User: The target is a retrotransposon Copia-like N-terminal domain-containing protein from the NPAAA clade.

Target sequence: MSSTTQSLKITDPRSPFFLHPSDHPSVILTTVLLHGQTNYENWAKLMRNALKAKNKLDFILGNAIAPTDKASDEAYAWSLCNSMINSWIHNTIDPKLKSYIKCFETAKGLWDDLKE

Starting minibinder: PSELRKELEERLKKASEKQKKYIKKLIKKVEKLEKEGKSELIEDIASMLKTYDFLKGDKEAQKAYARIMKKAFPRMKLAASIMKGLVEAQ

Modelled complex:
Amino acid sequence: MSSTTQSLKITDPRSPFFLHPSDHPSVILTTVLLHGQTNYENWAKLMRNALKAKNKLDFILGNAIAPTDKASDEAYAWSLCNSMINSWIHNTIDPKLKSYIKCFETAKGLWDDLKE
Amino acid sequence: PSELRKELEERLKKASEKQKKYIKKLIKKVEKLEKEGKSELIEDIASMLKTYDFLKGDKEAQKAYARIMKKAFPRMKLAASIMKGLVEAQ
Repeated sequence: MSSTTQSLKITDPRSPFFLHPSDHPSVILTTVLLHGQTNYENWAKLMRNALKAKNKLDFILGNAIAPTDKASDEAYAWSLCNSMINSWIHNTIDPKLKSYIKCFETAKGLWDDLKE
Repeated sequence: PSELRKELEERLKKASEKQKKYIKKLIKKVEKLEKEGKSELIEDIASMLKTYDFLKGDKEAQKAYARIMKKAFPRMKLAASIMKGLVEAQ
């Protein structure tokens, strides 16, 4: 078995593309809600730690590169991971702020927008 | 009865005839797991159902999720196949 394979990205738990059955859009990564600028750094620290624990930190760092074959299962896994991470982020945002949050296809896009 | 089985029974009431057979299969699987005390597998199936609902309106993504789960988790193969059947019965 080769040490590098694209077909193993979705079956290898060490891969950021790996989707555990317990990963679903309603997961709550932290109970600390983002209220605004004053608690952003605390919220962001907790979110980064939670994403690292799920091996998904690379998606908000911009290191999870979209596969070139859009019909591949790897491409679908990449897209689903981005959508799930966006859902997880939205689950930690104060409902009063949600109307101001832009829509993004990527977790990195959403994450970078919240820094501001 | 588990929370998942209650949810599935509510879905059965609203299901089309095509969908009913797949929901009944899933209920039988969950009942067996309840008798075996396999609560972690029941929670995993409930989580997969939430993900399928999240992907509603995108049949290709739902099918891909089923393929991914079958490849990565042989123990979820039957549940993923049933959920794929539900997608095709919509």

Advisor: All structures here are predicted, and every binding outcome is computed from them rather than measured.

User: The first variant changes binder Ala61 to Pro, Met69 to Gln and Lys71 to Gln. On the target, Ala61 grazes Tyr76, Met69 rests on Leu19 and Pro21, and Lys71 forms a salt bridge with Asp73. Is complex formation favoured or disfavoured?

Advisor: Strongly disfavoured, the prediction says, and no reliable pose emerges. Proline may distort helix 4, while the glutamines give up a hydrophobic contact and a charge pair. The starting design remains the baseline.

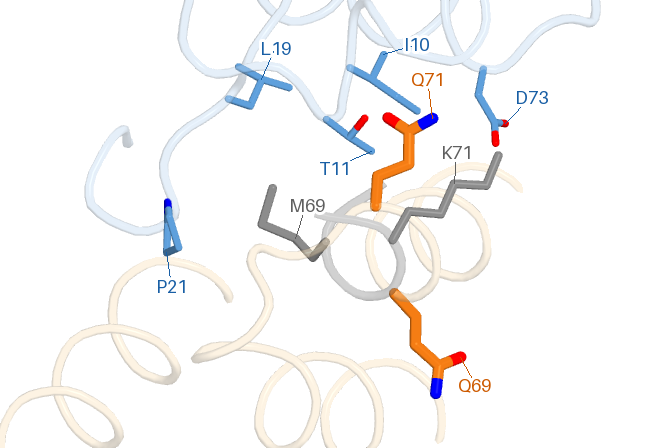
Binder Lys71 to Gln and Met69 to Gln, overlaid on the earlier pose near target Leu19, Pro21 and Asp73, with old side chains gray, new ones orange and target residues blue. These views use one predicted model apiece and draw its polar contacts as dashes; the description keeps to bonds found in a majority of the models.

User: Binder Ser47 hydrogen-bonds to the backbone of target Pro21 and Ser22 and touches His24; binder Tyr65 contacts target Leu80. With Ser47 to Tyr and Tyr65 to Phe, would binding remain the same?

Advisor: No, predicted binding falls sharply, and the binder's placement becomes uncertain. Phe65 only sheds a hydroxyl, so the likelier cause is a bulky Tyr47 crowding the target's loop.

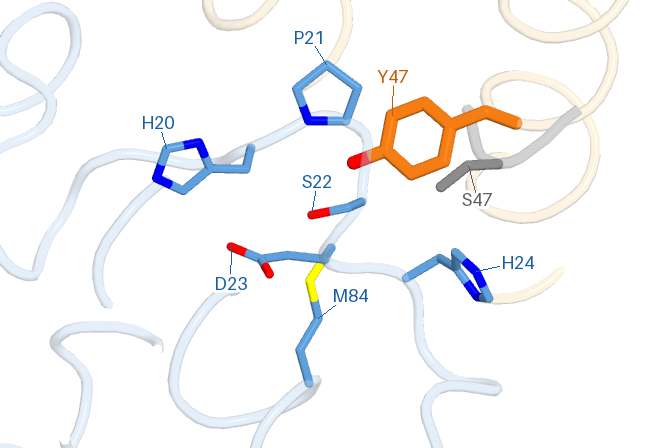
Binder Ser47 to Tyr beside target Pro21, Ser22 and His24.

User: Could Ser47 to Gln alone, against that same loop, cost the binder some grip?

Advisor: Yes, the modelled grip loosens, again without a dependable pose. Glutamine can still hydrogen-bond but is longer, which suggests space is tight here.

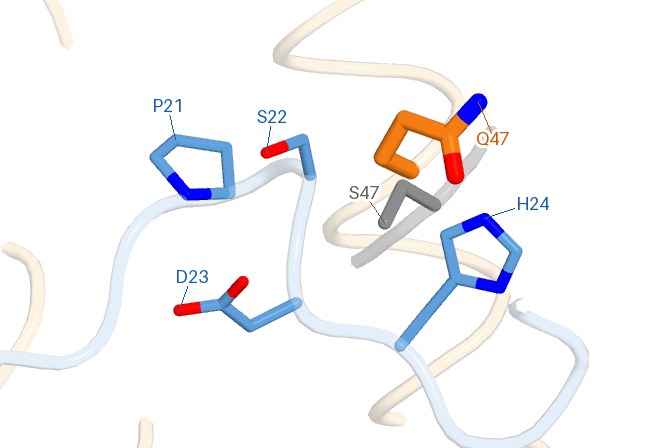
Binder Ser47 to Gln with target Pro21 through His24.

User: Binder Ala64 sits against target Tyr76, and Met69 against target Leu19 and Pro21. Do Ala64 to Arg and Met69 to Tyr favour the complex?

Advisor: They are predicted to disfavour it, leaving no trustworthy arrangement. Both put bulkier side chains at existing contacts, so either may cause crowding.

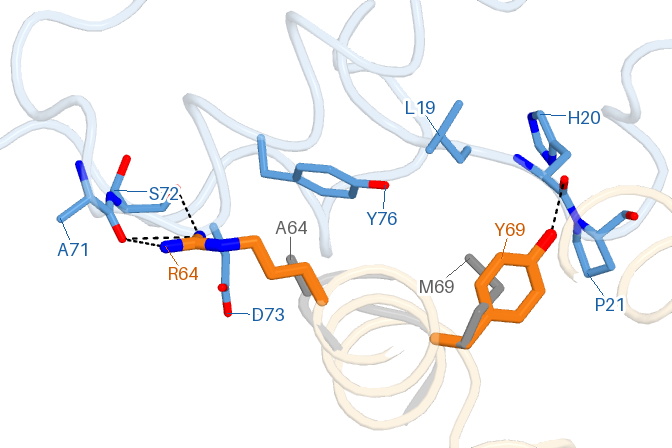
Binder Ala64 to Arg and Met69 to Tyr near target Leu19, Pro21 and Tyr76.

User: Binder Ala61 just reaches target Tyr76, and Lys71 pairs with target Asp73. Would binding be unchanged with Ala61 to Trp and Lys71 to Ser?

Advisor: No, it is expected to decrease. Trp61 spreads over target Tyr76, Ser79 and Leu80, but Ser71 merely brushes target Thr11. Losing the salt bridge may outweigh the added packing, or tryptophan may fit awkwardly.

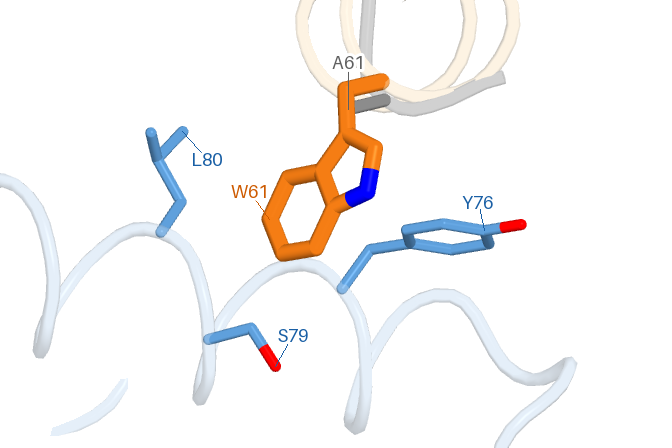
Binder Ala61 to Trp with target Tyr76, Ser79 and Leu80.

User: Binder Glu60 skims target Tyr76, and Arg75 has no lasting contact. Could Glu60 to Lys and Arg75 to Leu loosen the grip?

Advisor: No, the predicted grip stays about as before. Lys60 also skims Tyr76 and Leu75 stays unengaged, so both positions seem peripheral in this design. The baseline is unchanged.

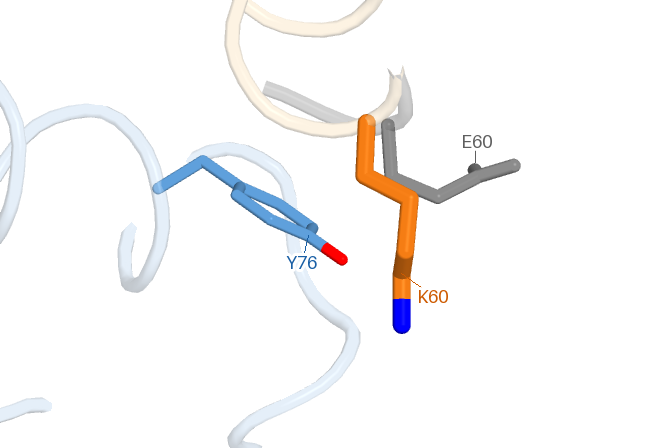
Binder Glu60 to Lys beside target Tyr76.

User: Next come binder Lys24 to Arg, Asp44 to Tyr and Ala61 to Phe. Lys24 lies off the interface, Asp44 touches target Pro21, and Ala61 grazes target Tyr76. Is the complex favoured or disfavoured?

Advisor: Favoured in the prediction, and this becomes the baseline. Tyr44 covers target His20, Pro21 and Ser22, and Phe61 covers target Tyr76, Ser79 and Leu80. Arg24 stays uninvolved, while binder Ala72 eases off target Thr11. The rings probably bury more surface, though their separate contributions are unknown.

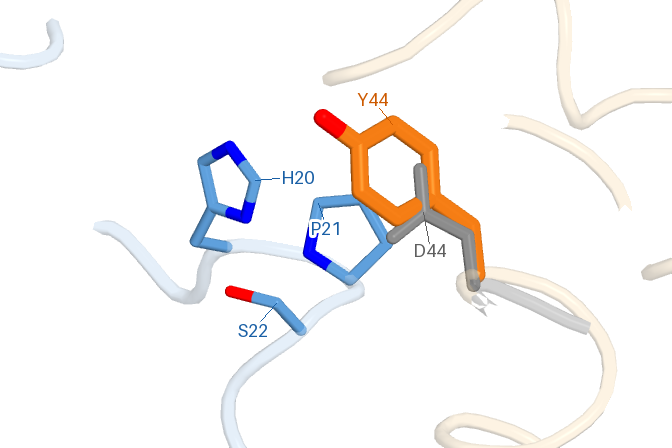
Binder Asp44 to Tyr with target His20, Pro21 and Ser22.

User: Binder Thr51 contacts target Leu80 and Met84, and Tyr65 also meets Leu80. If Thr51 to Met and Tyr65 to Leu were the only differences, would binding hold steady?

Advisor: No, computed binding declines. Met51 touches target Pro25 and Met84, but neither new residue holds Leu80, a plausible cause. Binder Ser47 also loses its hydrogen bond to target Ser22.

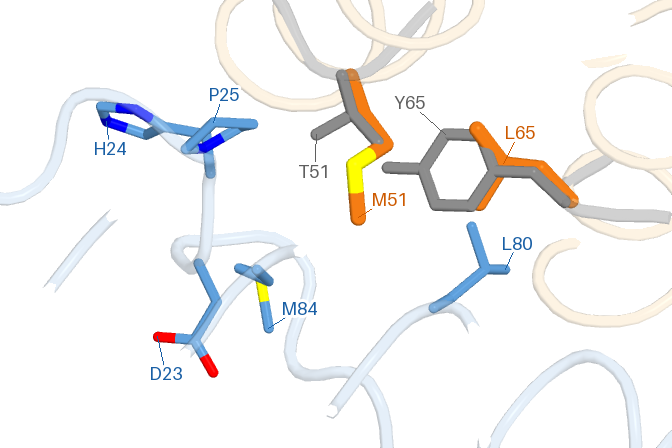
Binder Thr51 to Met and Tyr65 to Leu around target Pro25, Leu80 and Met84.

User: Binder Tyr44 covers target His20 through Ser22, Ser47 bonds to that loop's backbone, and Phe54 lies on target Pro25 and Ser83. Could Tyr44 to Arg, Ser47 to Lys and Phe54 to Tyr cost some grip?

Advisor: Yes, the modelled grip loosens greatly. On the target, Arg44 keeps only Pro21, Lys47 touches Ser22 and His24 without the backbone bonds, and Tyr54 keeps only Pro25. Long, charged side chains seem poorly suited to this loop, although Tyr54 may share the blame.

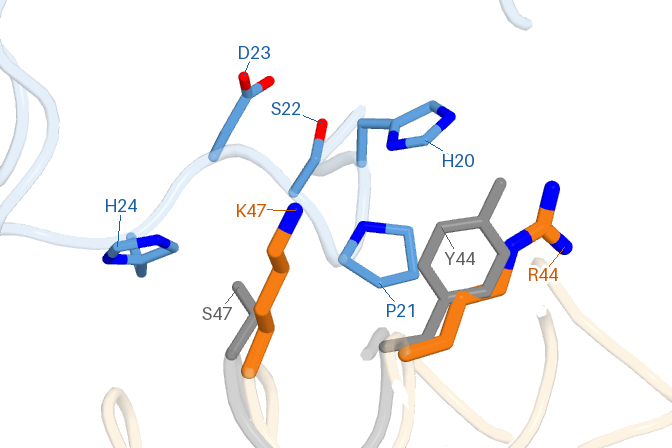
Binder Ser47 to Lys and Tyr44 to Arg along target His20 through His24.

User: What about binder Phe54 to Tyr, Leu55 to Ile and Phe73 to Met? On the target, Phe54 meets Pro25 and Ser83, Leu55 meets Leu80, and Phe73 nestles against the loop from Phe18 to Pro21. Is the complex favoured?

Advisor: No, it is computed to be disfavoured. Tyr54 keeps its partners and adds a hydrogen bond to the Ser83 backbone, but Ile55 hardly reaches Leu80 and Met73 retains only Pro21. The lost packing probably outweighs the new bond.

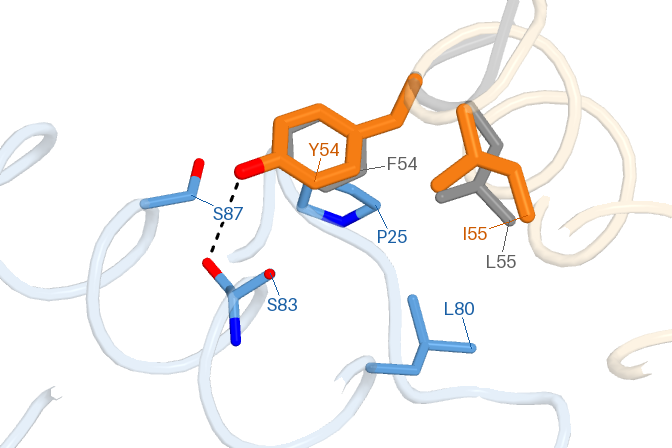
Binder Phe54 to Tyr and Leu55 to Ile near target Pro25, Leu80 and Ser83.

User: Suppose binder Thr51 to Phe is the only substitution, where threonine touches target Leu80 and Met84. Would binding remain the same?

Advisor: No, predicted binding increases, making this the baseline. Phe51 keeps both contacts and adds target His24 and Pro25, apparently filling the space between the target's loop and helix. Binder Glu60 also gains a hydrogen bond to target Tyr76.

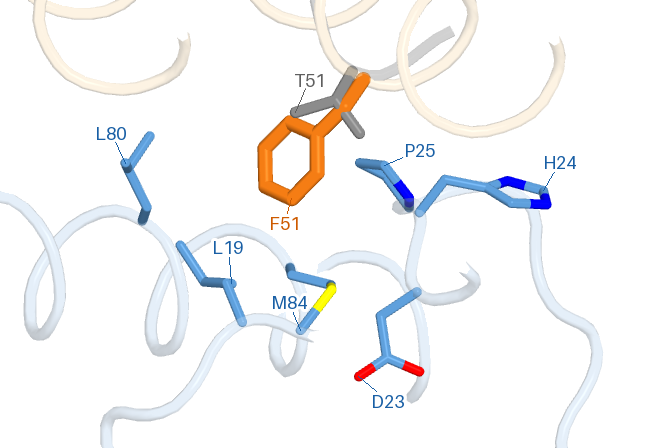
Binder Thr51 to Phe among target His24, Pro25, Leu80 and Met84.

User: Binder Phe51 now spans that space, and Arg67 forms a salt bridge with target Asp73. Could Phe51 to Leu and Arg67 to Lys weaken the grip?

Advisor: Yes, the expected grip is far looser. Lys67 preserves the salt bridge, but Leu51 touches only target Pro25, and binder Glu60 loses its hydrogen bond. That points to position 51, where being hydrophobic seems insufficient without the ring's shape.

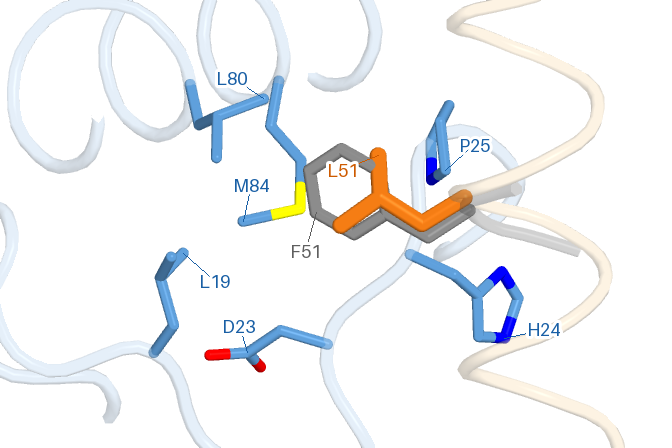
Binder Phe51 to Leu near target His24, Pro25, Leu80 and Met84.

User: Take binder Lys50 to Ser, Ala72 to Val and Phe73 to Tyr. On the target, Lys50 rests on His24, Ala72 brushes Ile10, Thr11 and Phe18, and Phe73 contacts Phe18, His20 and Pro21. Do these favour or disfavour the complex?

Advisor: They heavily disfavour it in the model. Ser50 still meets His24 and Val72 settles against Ile10 and Phe18, yet Tyr73 keeps only Pro21. Its hydroxyl, or the larger valine next door, may push the ring out of place.

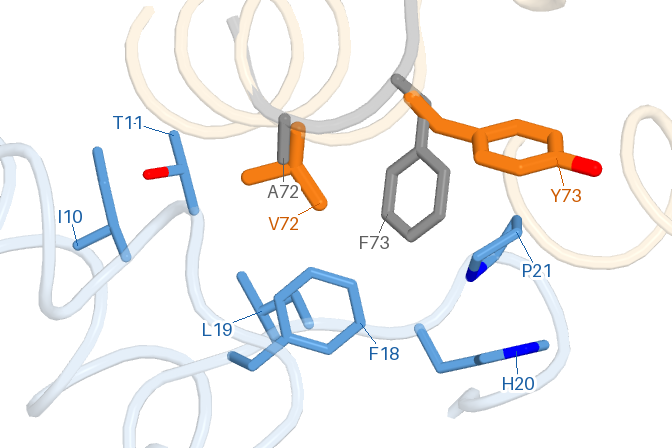
Binder Ala72 to Val and Phe73 to Tyr near target Ile10, Phe18 and Pro21.

User: Binder Leu4 makes no regular target contact, while Ser47 hydrogen-bonds to the backbone of target Pro21 and Ser22. With Leu4 to Glu and Ser47 to Gly, would binding stay the same?

Advisor: No, computed binding rises, and both enter the baseline. Glu4 remains off the interface, and Gly47 only grazes target Pro21 and His24, so the contacts don't explain the gain. Since variants with larger residues at 47 fare worse, glycine may relieve crowding, but Glu4 could contribute.

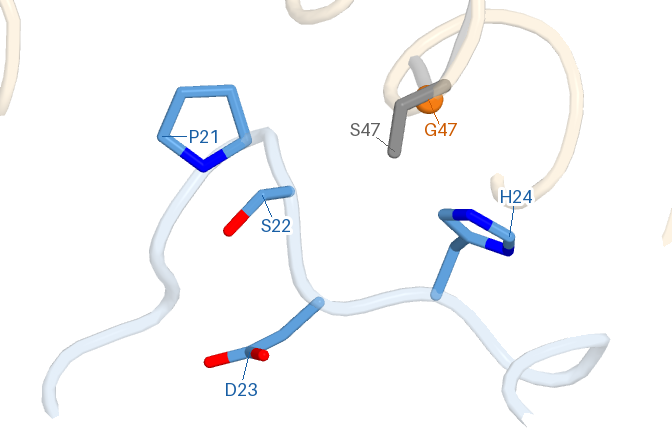
Binder Ser47 to Gly beside target Pro21 through His24.

User: On the target, binder Phe54 now touches Pro25, Ser83 and Ser87, Arg67 pairs with Asp73, and Phe73 lies on Phe18, His20 and Pro21. Could Phe54 to Ile, Arg67 to Gly and Phe73 to Val cost some grip?

Advisor: Yes, the predicted loss is large, with no convincing pose. Smaller branched residues replace the rings and the arginine's charge disappears, so several anchors probably weaken together.

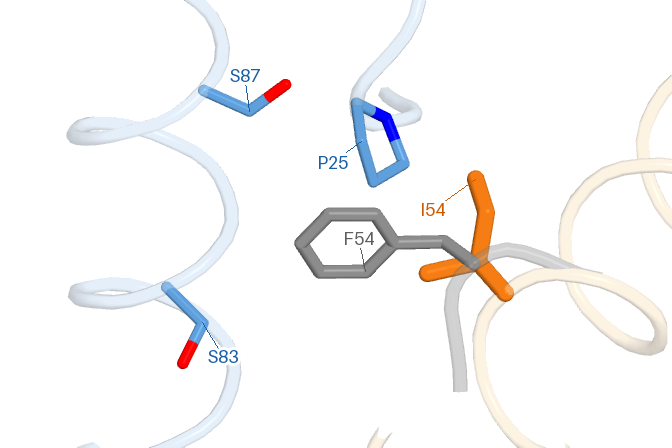
Binder Phe54 to Ile, overlaid on the earlier pose with target Pro25, Ser83 and Ser87.

User: Binder Phe51 reaches target His24, Pro25, Leu80 and Met84, and Phe54 shares Pro25. Is the complex favoured by Phe51 to Pro and Phe54 to Tyr?

Advisor: No, the model strongly disfavours it. Pro51 makes no persistent contact, and Tyr54 shifts to target His24 and Pro25, leaving Ser83 and Ser87. Proline likely both empties the space and disturbs helix 3.

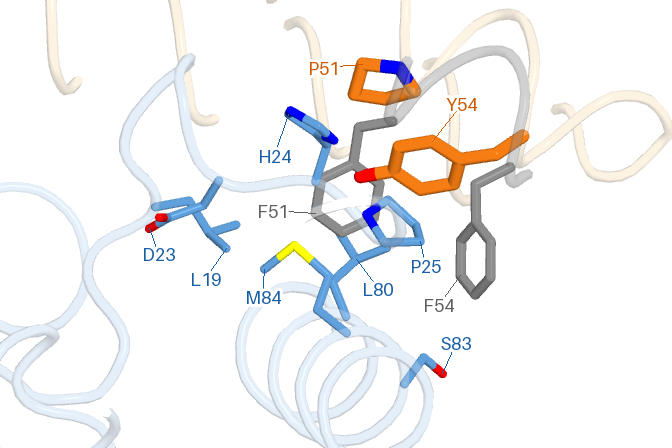
Binder Phe54 to Tyr and Phe51 to Pro around target His24, Pro25, Ser83 and Met84.

User: Binder Leu55 contacts target Leu80, and Phe73 contacts target Phe18, His20 and Pro21. Would binding be the same with Leu55 to Phe and Phe73 to Lys?

Advisor: No, it is predicted to drop steeply, and no pose can be trusted. Lysine puts a charge on a largely nonpolar patch, and Phe55 may crowd Leu80.

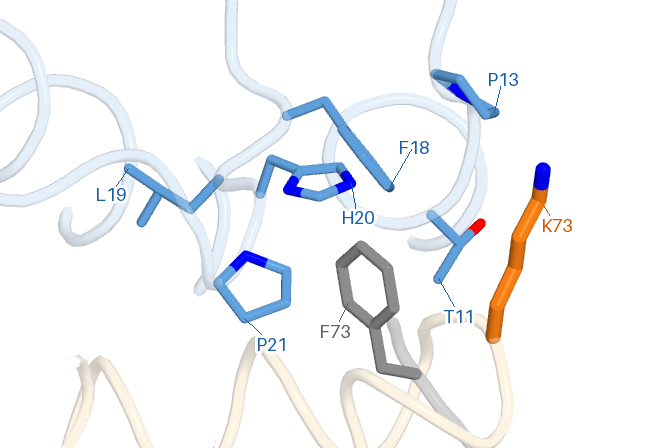
Binder Phe73 to Lys, overlaid on the earlier pose with target Phe18, His20 and Pro21.

User: Which design is best overall?

Advisor: The one carrying Leu4 to Glu, Lys24 to Arg, Asp44 to Tyr, Ser47 to Gly, Thr51 to Phe and Ala61 to Phe. It is predicted to bind far better than the start, with a confidently modelled interface.

Its sequence: PSEERKELEERLKKASEKQKKYIRKLIKKVEKLEKEGKSELIEYIAGMLKFYDFLKGDKEFQKAYARIMKKAFPRMKLAASIMKGLVEAQ

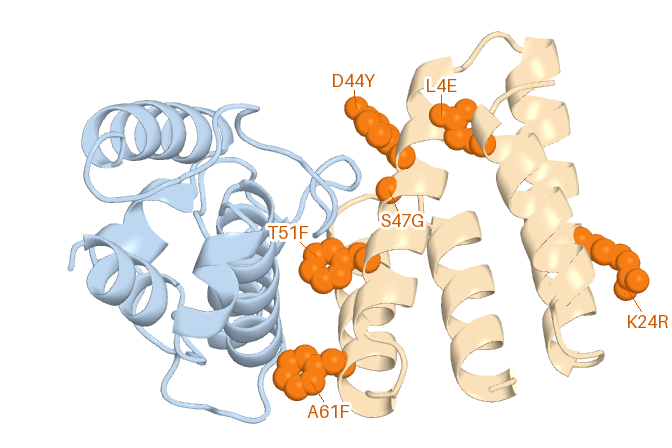
The whole final complex, with the target pale blue, the binder pale orange and side chains that differ from the start as orange spheres.

User: What does this target want from a binder?

Advisor: The predictions favour aromatic packing across the target's loop from Phe18 to Pro25 and its helix around Leu80. Binder Phe51 bridges them and is the only gain traced to a single substitution. Binder Tyr44 and Phe73 cover the loop, Phe54 spans target Pro25 and Ser83, and Phe61 lies over target Tyr76 and Leu80.

Around these, the predictions favour keeping binder Leu55, Tyr65, Ile68 and Met69 for hydrophobic packing, small residues at 47 and 64, and positive charges at 67 and 71 facing target Asp73.

They argue against bulk at binder position 47, proline within the contact helices, and replacing Phe54 or Phe73, even with tyrosine. Most of that evidence comes from combined substitutions, so it is less certain for any one position.